# Mutating a nanobody against a DNA breaking-rejoining protein

The target was a DNA breaking-rejoining protein from Enterobacteriaceae.

Target sequence: MARPNTYSERKAAVRLIITAAKERGRITTRQAAEILGLHLNTVEKYFRDAERSGEVIRHGKCGLFRDYRATIDFDMERFSRQYGKGK

Starting nanobody: EVQLVESGGGLVQPGGSLRLSCAASGFTFEDYLMSWVRQAPGKGLEWIGRIAVLGGTRYNPSLKSLVTISRDNSKNTLYLQMNSLRAEDTATYYCARAVLGYDSDDTVSFEMDYWGQGTTVTVSS

Here is the predicted structure of the unmutated complex.
Amino acid sequence: MARPNTYSERKAAVRLIITAAKERGRITTRQAAEILGLHLNTVEKYFRDAERSGEVIRHGKCGLFRDYRATIDFDMERFSRQYGKGK
Amino acid sequence: EVQLVESGGGLVQPGGSLRLSCAASGFTFEDYLMSWVRQAPGKGLEWIGRIAVLGGTRYNPSLKSLVTISRDNSKNTLYLQMNSLRAEDTATYYCARAVLGYDSDDTVSFEMDYWGQGTTVTVSS
Repeated sequence: MARPNTYSERKAAVRLIITAAKERGRITTRQAAEILGLHLNTVEKYFRDAERSGEVIRHGKCGLFRDYRATIDFDMERFSRQYGKGK
Repeated sequence: EVQLVESGGGLVQPGGSLRLSCAASGFTFEDYLMSWVRQAPGKGLEWIGRIAVLGGTRYNPSLKSLVTISRDNSKNTLYLQMNSLRAEDTATYYCARAVLGYDSDDTVSFEMDYWGQGTTVTVSS
């Protein structure tokens, strides 16, 4: 079990997650865990903090997204891969 | 301007230890994942490892027992400690700043967007 992060470390990590989602369009829990060096359970808590900021959109288990358009584009692309041609 | 400057290279005897430093400037060092890479003469690049924003490390499995990466955010400095050095560890050692790759979906991948000039380590009797 990893040591608890300080309040300052948590706030800085949440800000980094928000920035990454905005710049890239999407960030997953696995990506954030690798960047920050945190366990996935801790990242899930930080994703909830990021969502509460109102600056990014949590979309199911698919990560944090820059905006609603990004979630729509992701869903349409995923639908095409899973249920489109070749099925 | 992002700058990374390695230092601490030189001649060391087999079995010896060496600590390399990488001084970072031009960006908020504490917000970035950092990495070490080396290139032996006549060989390709070999990834050594990376250190996450909050200090967790990952290493090339073949080097894990020989190296330790650390960072001091108050000094904007990345470190590589190497122990039990062998002739095959002779190389130019680079530090690099890492960012997420463009299409890292289920597989987390990193790209190195800025590199230092390198510092040369020679392990010889």

All structures and binding effects described here were predicted by computation, not measured.

## Trial 1: L54F

L54F enlarged a leucine in the binder's CDR2 loop (numbering is sequential along each chain). L54 rested against target L38 and shared a backbone hydrogen bond with target L36.

The mutation was predicted to be helpful and became the baseline. F54 kept the hydrogen bond and spread across target E9, A13, L36 and L38, while binder D106 gained a salt bridge to target R26. The ring probably covered this largely nonpolar patch more fully than leucine could.

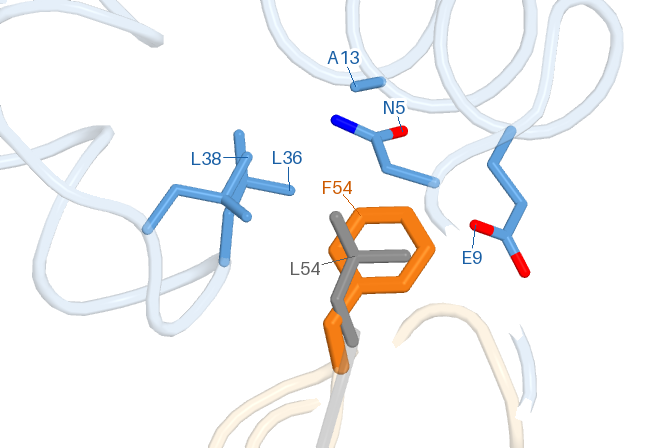
L54F beside target E9, A13, L36 and L38, with the old side chain in gray, the new one in orange and target residues in blue. Only one of the repeated predictions is pictured each time, with dashes for its possible hydrogen bonds; the text goes by what most predictions agree on, which may be fewer bonds.

## Trial 2: Y102F

In CDR3, Y102F removed the hydroxyl from a tyrosine that only grazed target R24.

The change was predicted to be harmless but brought no gain, so the baseline stood. F102 lay against target R81 instead. The hydroxyl apparently contributed little.

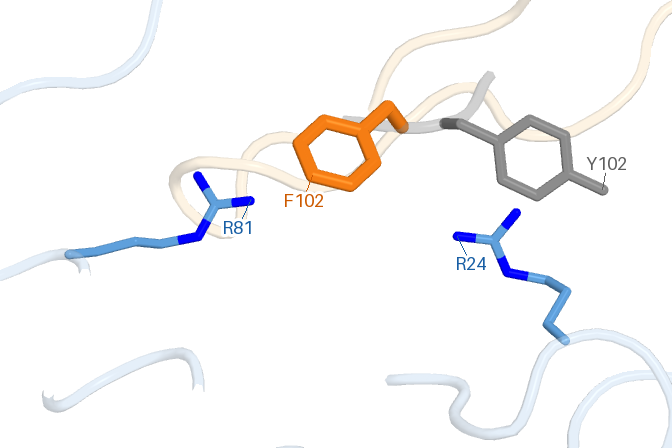
Y102F with target R24 and R81.

## Trial 3: L100D

L100D put a negative charge in place of a CDR3 leucine. L100 nestled against target R24, Q31 and I35, and its backbone hydrogen-bonded to R24.

This variant scored far below the baseline, and no reliable bound structure emerged. Despite the nearby arginine, aspartate probably gave up too much nonpolar contact, and its charge would be costly to bury beside I35.

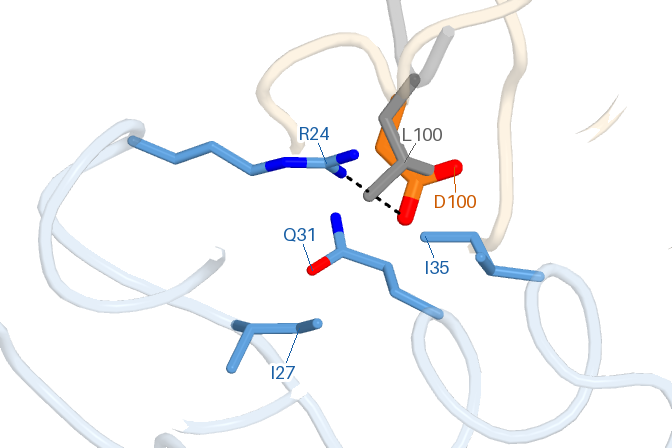
L100D among target R24, I27, Q31 and I35.

## Trial 4: F54V

F54V replaced the binder's ring over target E9, A13, L36 and L38 with a small, branched side chain.

Valine was predicted to be very harmful, and the binder's placement became uncertain. With phenylalanine ahead of leucine and valine far behind phenylalanine, this position seemed to need reach as well as hydrophobicity.

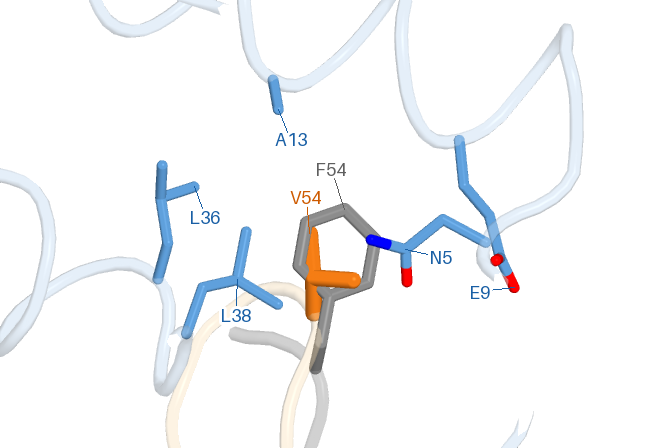
F54V near target E9, A13, L36 and L38.

## Trial 5: V53L

V53L added a carbon to the neighboring CDR2 residue. V53 sat against target L16, I35 and L36, its backbone hydrogen-bonded to that of I35.

The result scored far below the baseline and could not be placed convincingly on the target. Leucine branches farther from the backbone than valine, a shape that may not fit where the two main chains meet.

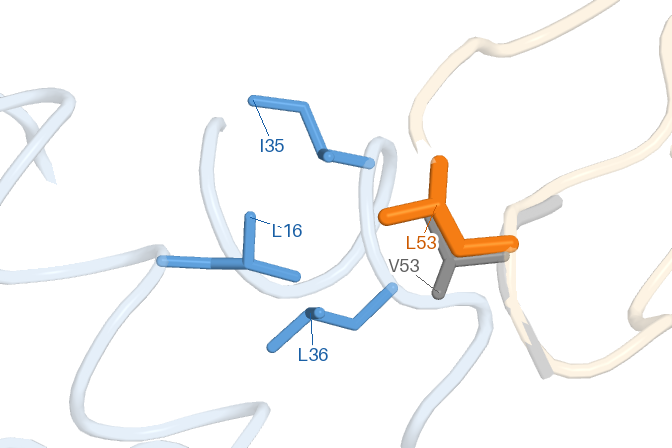
V53L beside target L16, I35 and L36.

## Trial 6: D31F and F54V

D31F put a ring in CDR1, where aspartate had touched target L16. Alongside it, F54V removed the ring covering target E9, A13, L36 and L38.

Together they were predicted to be very harmful, leaving no dependable complex to inspect. F54V had already done large damage alone, so the trial showed only that D31F did not rescue it.

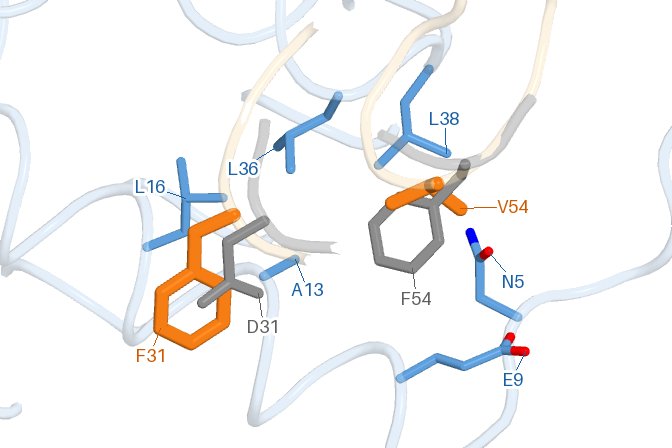
F54V and D31F with target E9, A13, L16, L36 and L38.

## Trial 7: V53I and R58N

V53I enlarged the binder's valine against target L16, I35 and L36. R58N shortened a CDR2 arginine that lay along target E34 and formed a salt bridge with it.

The pair scored far below the baseline. I53 kept valine's contacts, but N58 hardly reached E34, and binder F110 lost contact with target I35. The missing salt bridge was a plausible cause, although the extra bulk at 53 could also have contributed.

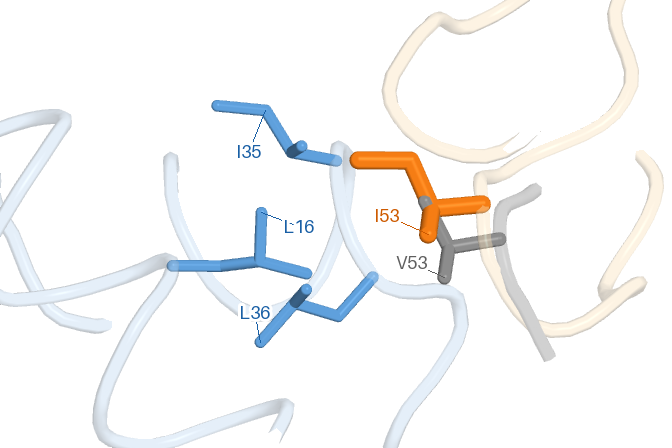
V53I against target L16, I35 and L36.

## Trial 8: Y102P

Y102P swapped the CDR3 tyrosine that brushed target R24 for proline, whose ring restricts the backbone.

This variant scored above the baseline and replaced it. P102 had no consistent contact with the target, but its neighbor D103 gained salt bridges to target R24 and R26 and a hydrogen bond to Q31. Binder D106 lost its bridge to R26. Proline probably acted through loop shape, presenting D103 to the arginines.

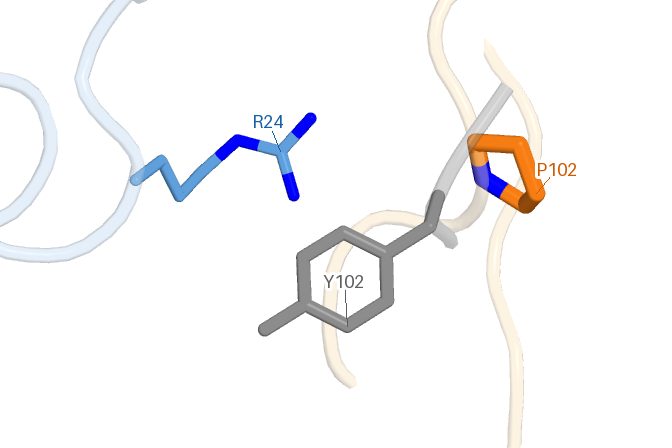
Y102P near target R24.

## Trial 9: L33M and D103E

L33M changed a CDR1 residue resting on target I35. D103E lengthened the binder's acid that engaged target R24, R26 and Q31.

The combination scored about level with the baseline and was not kept. M33 still met I35 and E103 held both salt bridges, though the Q31 hydrogen bond and binder F110's contact with I35 disappeared. Preserving nonpolar character and charge may have been enough.

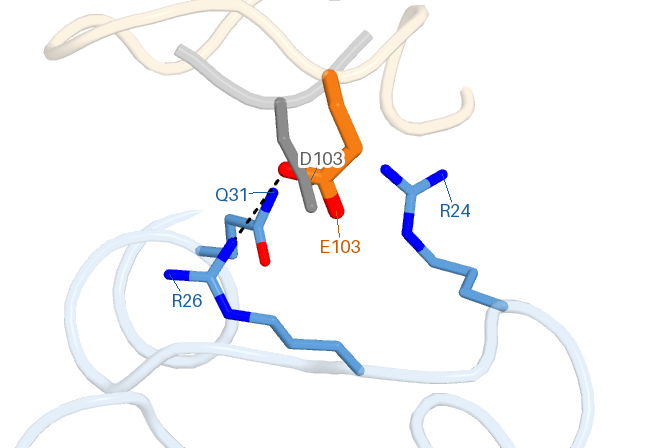
D103E with target R24, R26 and Q31.

## Trial 10: V53L and D103T

V53L reshaped the binder's contact with target L16, I35 and L36, while D103T removed the charge facing target R24 and R26.

The two were predicted to be very harmful, and no trustworthy binding arrangement appeared. Because V53L had been similarly damaging alone, the cost of D103T remained unknown.

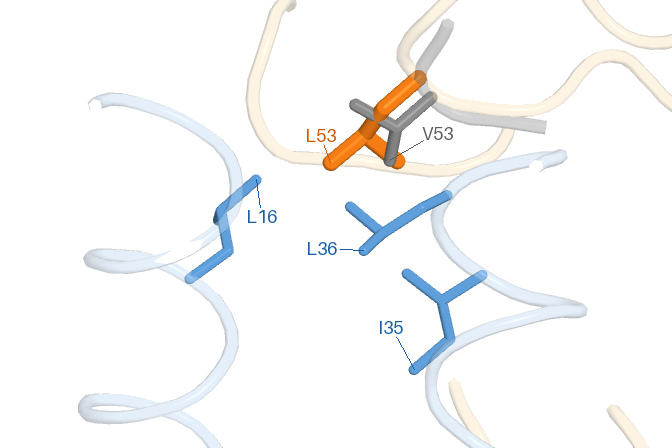
V53L among target L16, I35 and L36.

## Trial 11: L100Q and D105Q

L100Q made the binder's side chain against target R24, Q31 and I35 polar. D105Q neutralized a CDR3 aspartate in marginal contact with target R30.

This variant scored below the baseline. Q100 hydrogen-bonded to the backbones of target A20 and R26 but left I35, and Q105 only skimmed target R81. Target R24 gained a salt bridge to binder E111 while losing its bonds to G101 and D103. The new polar contacts apparently did not repay those lost, though neither mutation was tested alone.

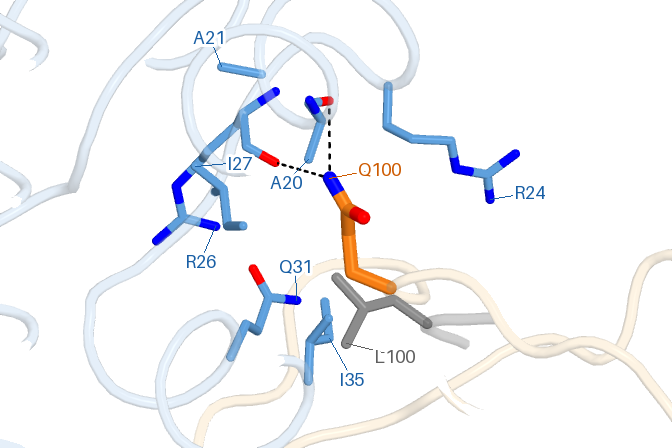
L100Q with target A20, R24, R26, Q31 and I35.

## Trial 12: D31G and F110R

D31G removed the binder's side chain touching target L16. F110R replaced a CDR3 ring lying across target E34 and I35 with a positive charge.

The pair scored far below the baseline, without a well-defined complex. Glycine may have loosened CDR1, or arginine may have suited I35 poorly; the two effects could not be separated.

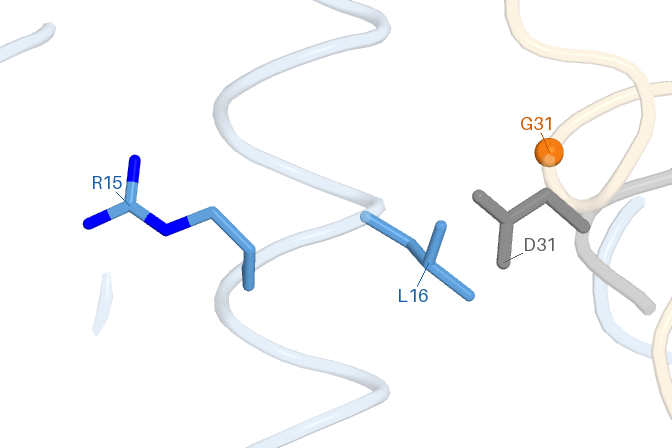
D31G near target R15 and L16.

## Trial 13: L100Y

L100Y placed a large aromatic side chain where the binder's leucine met target R24, Q31 and I35.

Tyrosine was predicted to be harmful. It retained those contacts, reached target I27 and hydrogen-bonded to the backbone of R26, and binder V99 also touched R24. However, binder G101 and D103 lost their bonds to R24, as in trial 11. Accommodating the ring probably disturbed a network worth more than the added contacts.

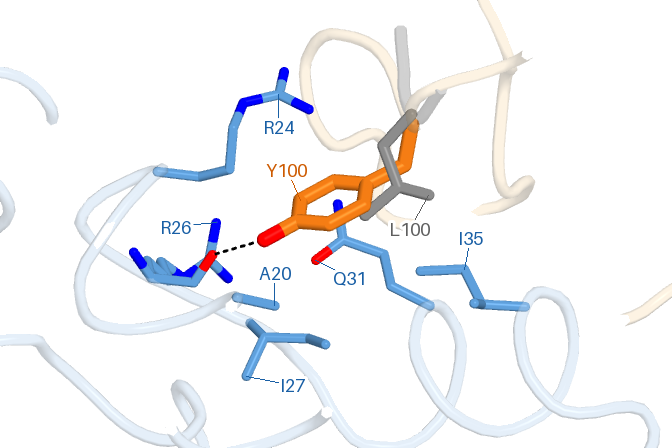
L100Y among target R24, R26, I27, Q31 and I35.

## Trial 14: L33P and T107Y

L33P put proline at the CDR1 position resting on target I35. T107Y enlarged a CDR3 residue that lightly touched target R30.

Predicted to be helpful, the pair entered the baseline. P33 still met I35 and Y107 still only grazed R30, so the contacts did not explain the gain. A stiffer CDR1 was one possibility.

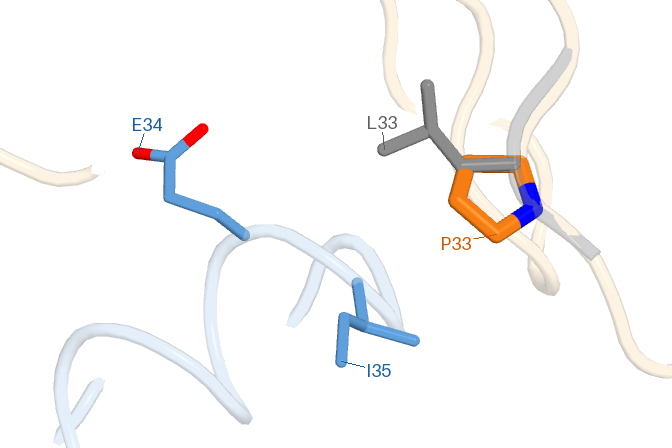
L33P beside target E34 and I35.

## Trial 15: R58K and D103E

Both binder mutations preserved charge. R58K altered the salt-bridge partner of target E34, and D103E extended the acid held by target R24, R26 and Q31.

The variant scored below the baseline, even though the salt bridges and the Q31 hydrogen bond survived. D103E had been tolerated in trial 9, hinting that lysine was an imperfect substitute for arginine, but that trial had a different background.

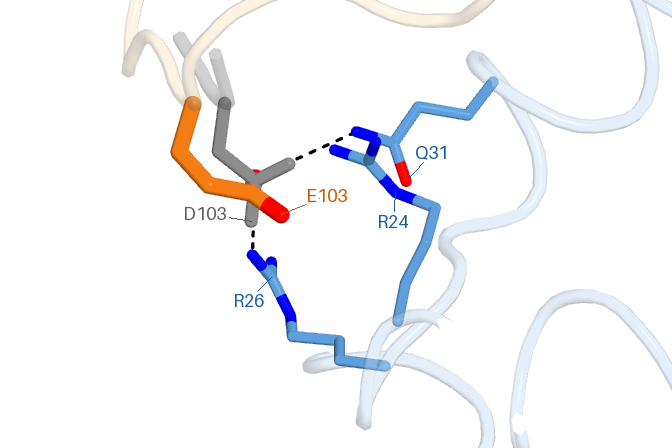
D103E facing target R24, R26 and Q31.

## Trial 16: Y107S

Y107S shrank the binder's recently added tyrosine, which sat at the edge of contact with target R30.

Serine was predicted to be harmless, and with no gain the baseline kept Y107. S107 touched R30 just as lightly. This indifference to size suggested that L33P mattered more in trial 14, although it was never tried alone.

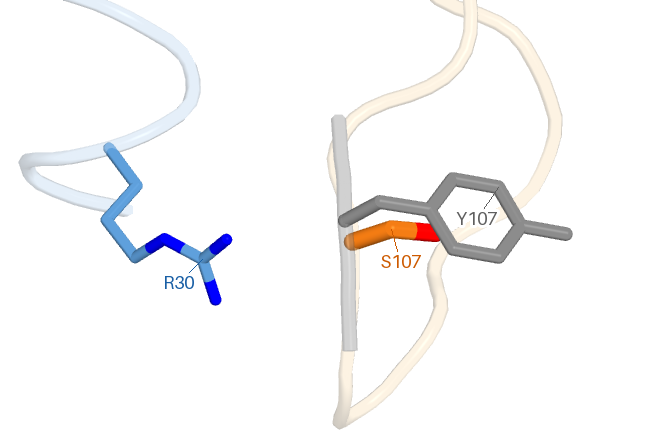
Y107S near target R30.

## Trial 17: A52L

A52L added bulk to a CDR2 alanine tucked against target L36.

Leucine scored far below the baseline. It contacted target E34 and G37 instead of L36. The space probably had room for little more than a methyl group, forcing the larger side chain elsewhere.

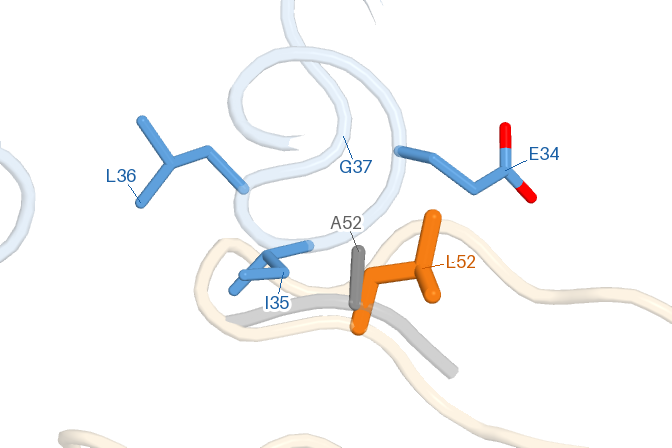
A52L with target E34, I35, L36 and G37.

## Trial 18: F110M

F110M exchanged the binder's ring over target E34 and I35 for a flexible nonpolar chain.

The predicted effect was neutral, and F110 stayed. M110 touched only E34, and binder R58 settled more closely against that same glutamate, perhaps offsetting the lost I35 contact.

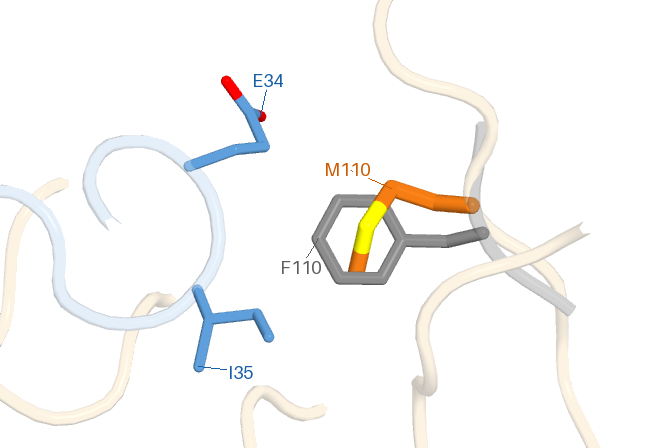
F110M beside target E34 and I35.

## Trial 19: L100R

L100R introduced a long, positive side chain where the binder's leucine lay against target R24, Q31 and I35.

Arginine was predicted to be very harmful, and the binder had no credible position on the target. Repulsion from target R24 may have contributed, but aspartate had also fared badly, suggesting a site unsuited to either charge.

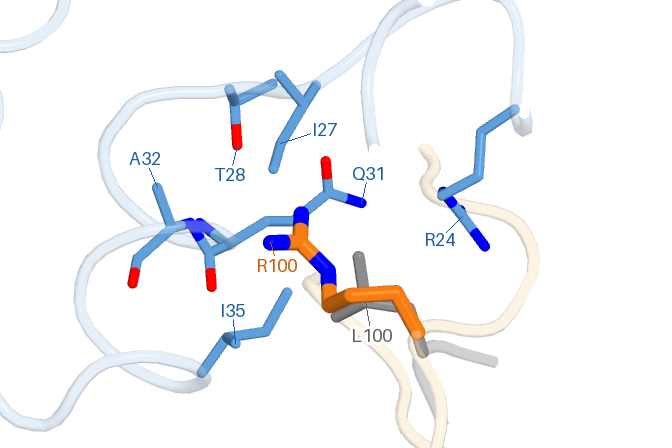
L100R laid onto the earlier design's pose, with target R24, I27, Q31 and I35.

## The final design: L33P, L54F, Y102P and T107Y

The best design came from trial 14. It scored far above the starting nanobody, and its interface was predicted with moderate confidence.

Final sequence: EVQLVESGGGLVQPGGSLRLSCAASGFTFEDYPMSWVRQAPGKGLEWIGRIAVFGGTRYNPSLKSLVTISRDNSKNTLYLQMNSLRAEDTATYYCARAVLGPDSDDYVSFEMDYWGQGTTVTVSS

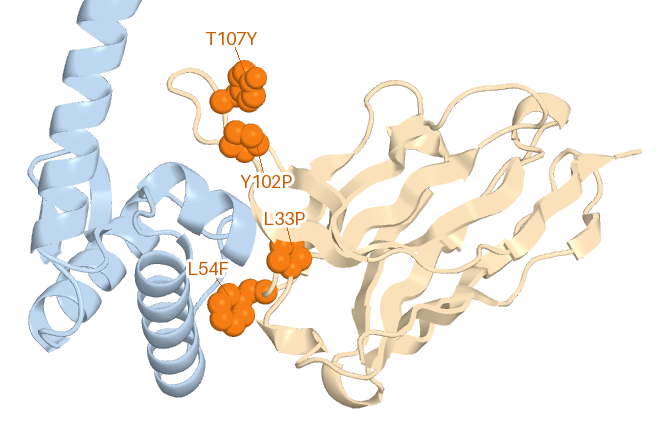
The whole final complex, with the target in pale blue, the binder in pale orange and side chains that differ from the start as orange spheres.

## What this target wants from a binder

The predictions favored a close nonpolar fit around target L16, I35, L36 and L38, secured by backbone hydrogen bonds from CDR2. On the binder, that meant a small alanine at 52, valine at 53 and a broad aromatic ring at 54. Target E34 paired with binder R50 and R58, while position 110 accepted phenylalanine or methionine.

Around target R24, R26 and Q31, the favored CDR3 had leucine at 100, backbone hydrogen bonds from 100 and 101, and an acid at 103. Proline at 102, and possibly at 33, seemed to help by shaping the loops. Position 107 was permissive.

The predictions argued against leucine at 52 or 53, a small side chain at 54 and either charge at 100. Replacing R58 also looked risky, though it was only tried alongside other mutations. Extra contacts at 100 were not favored when they came at the expense of the existing bonds to target R24.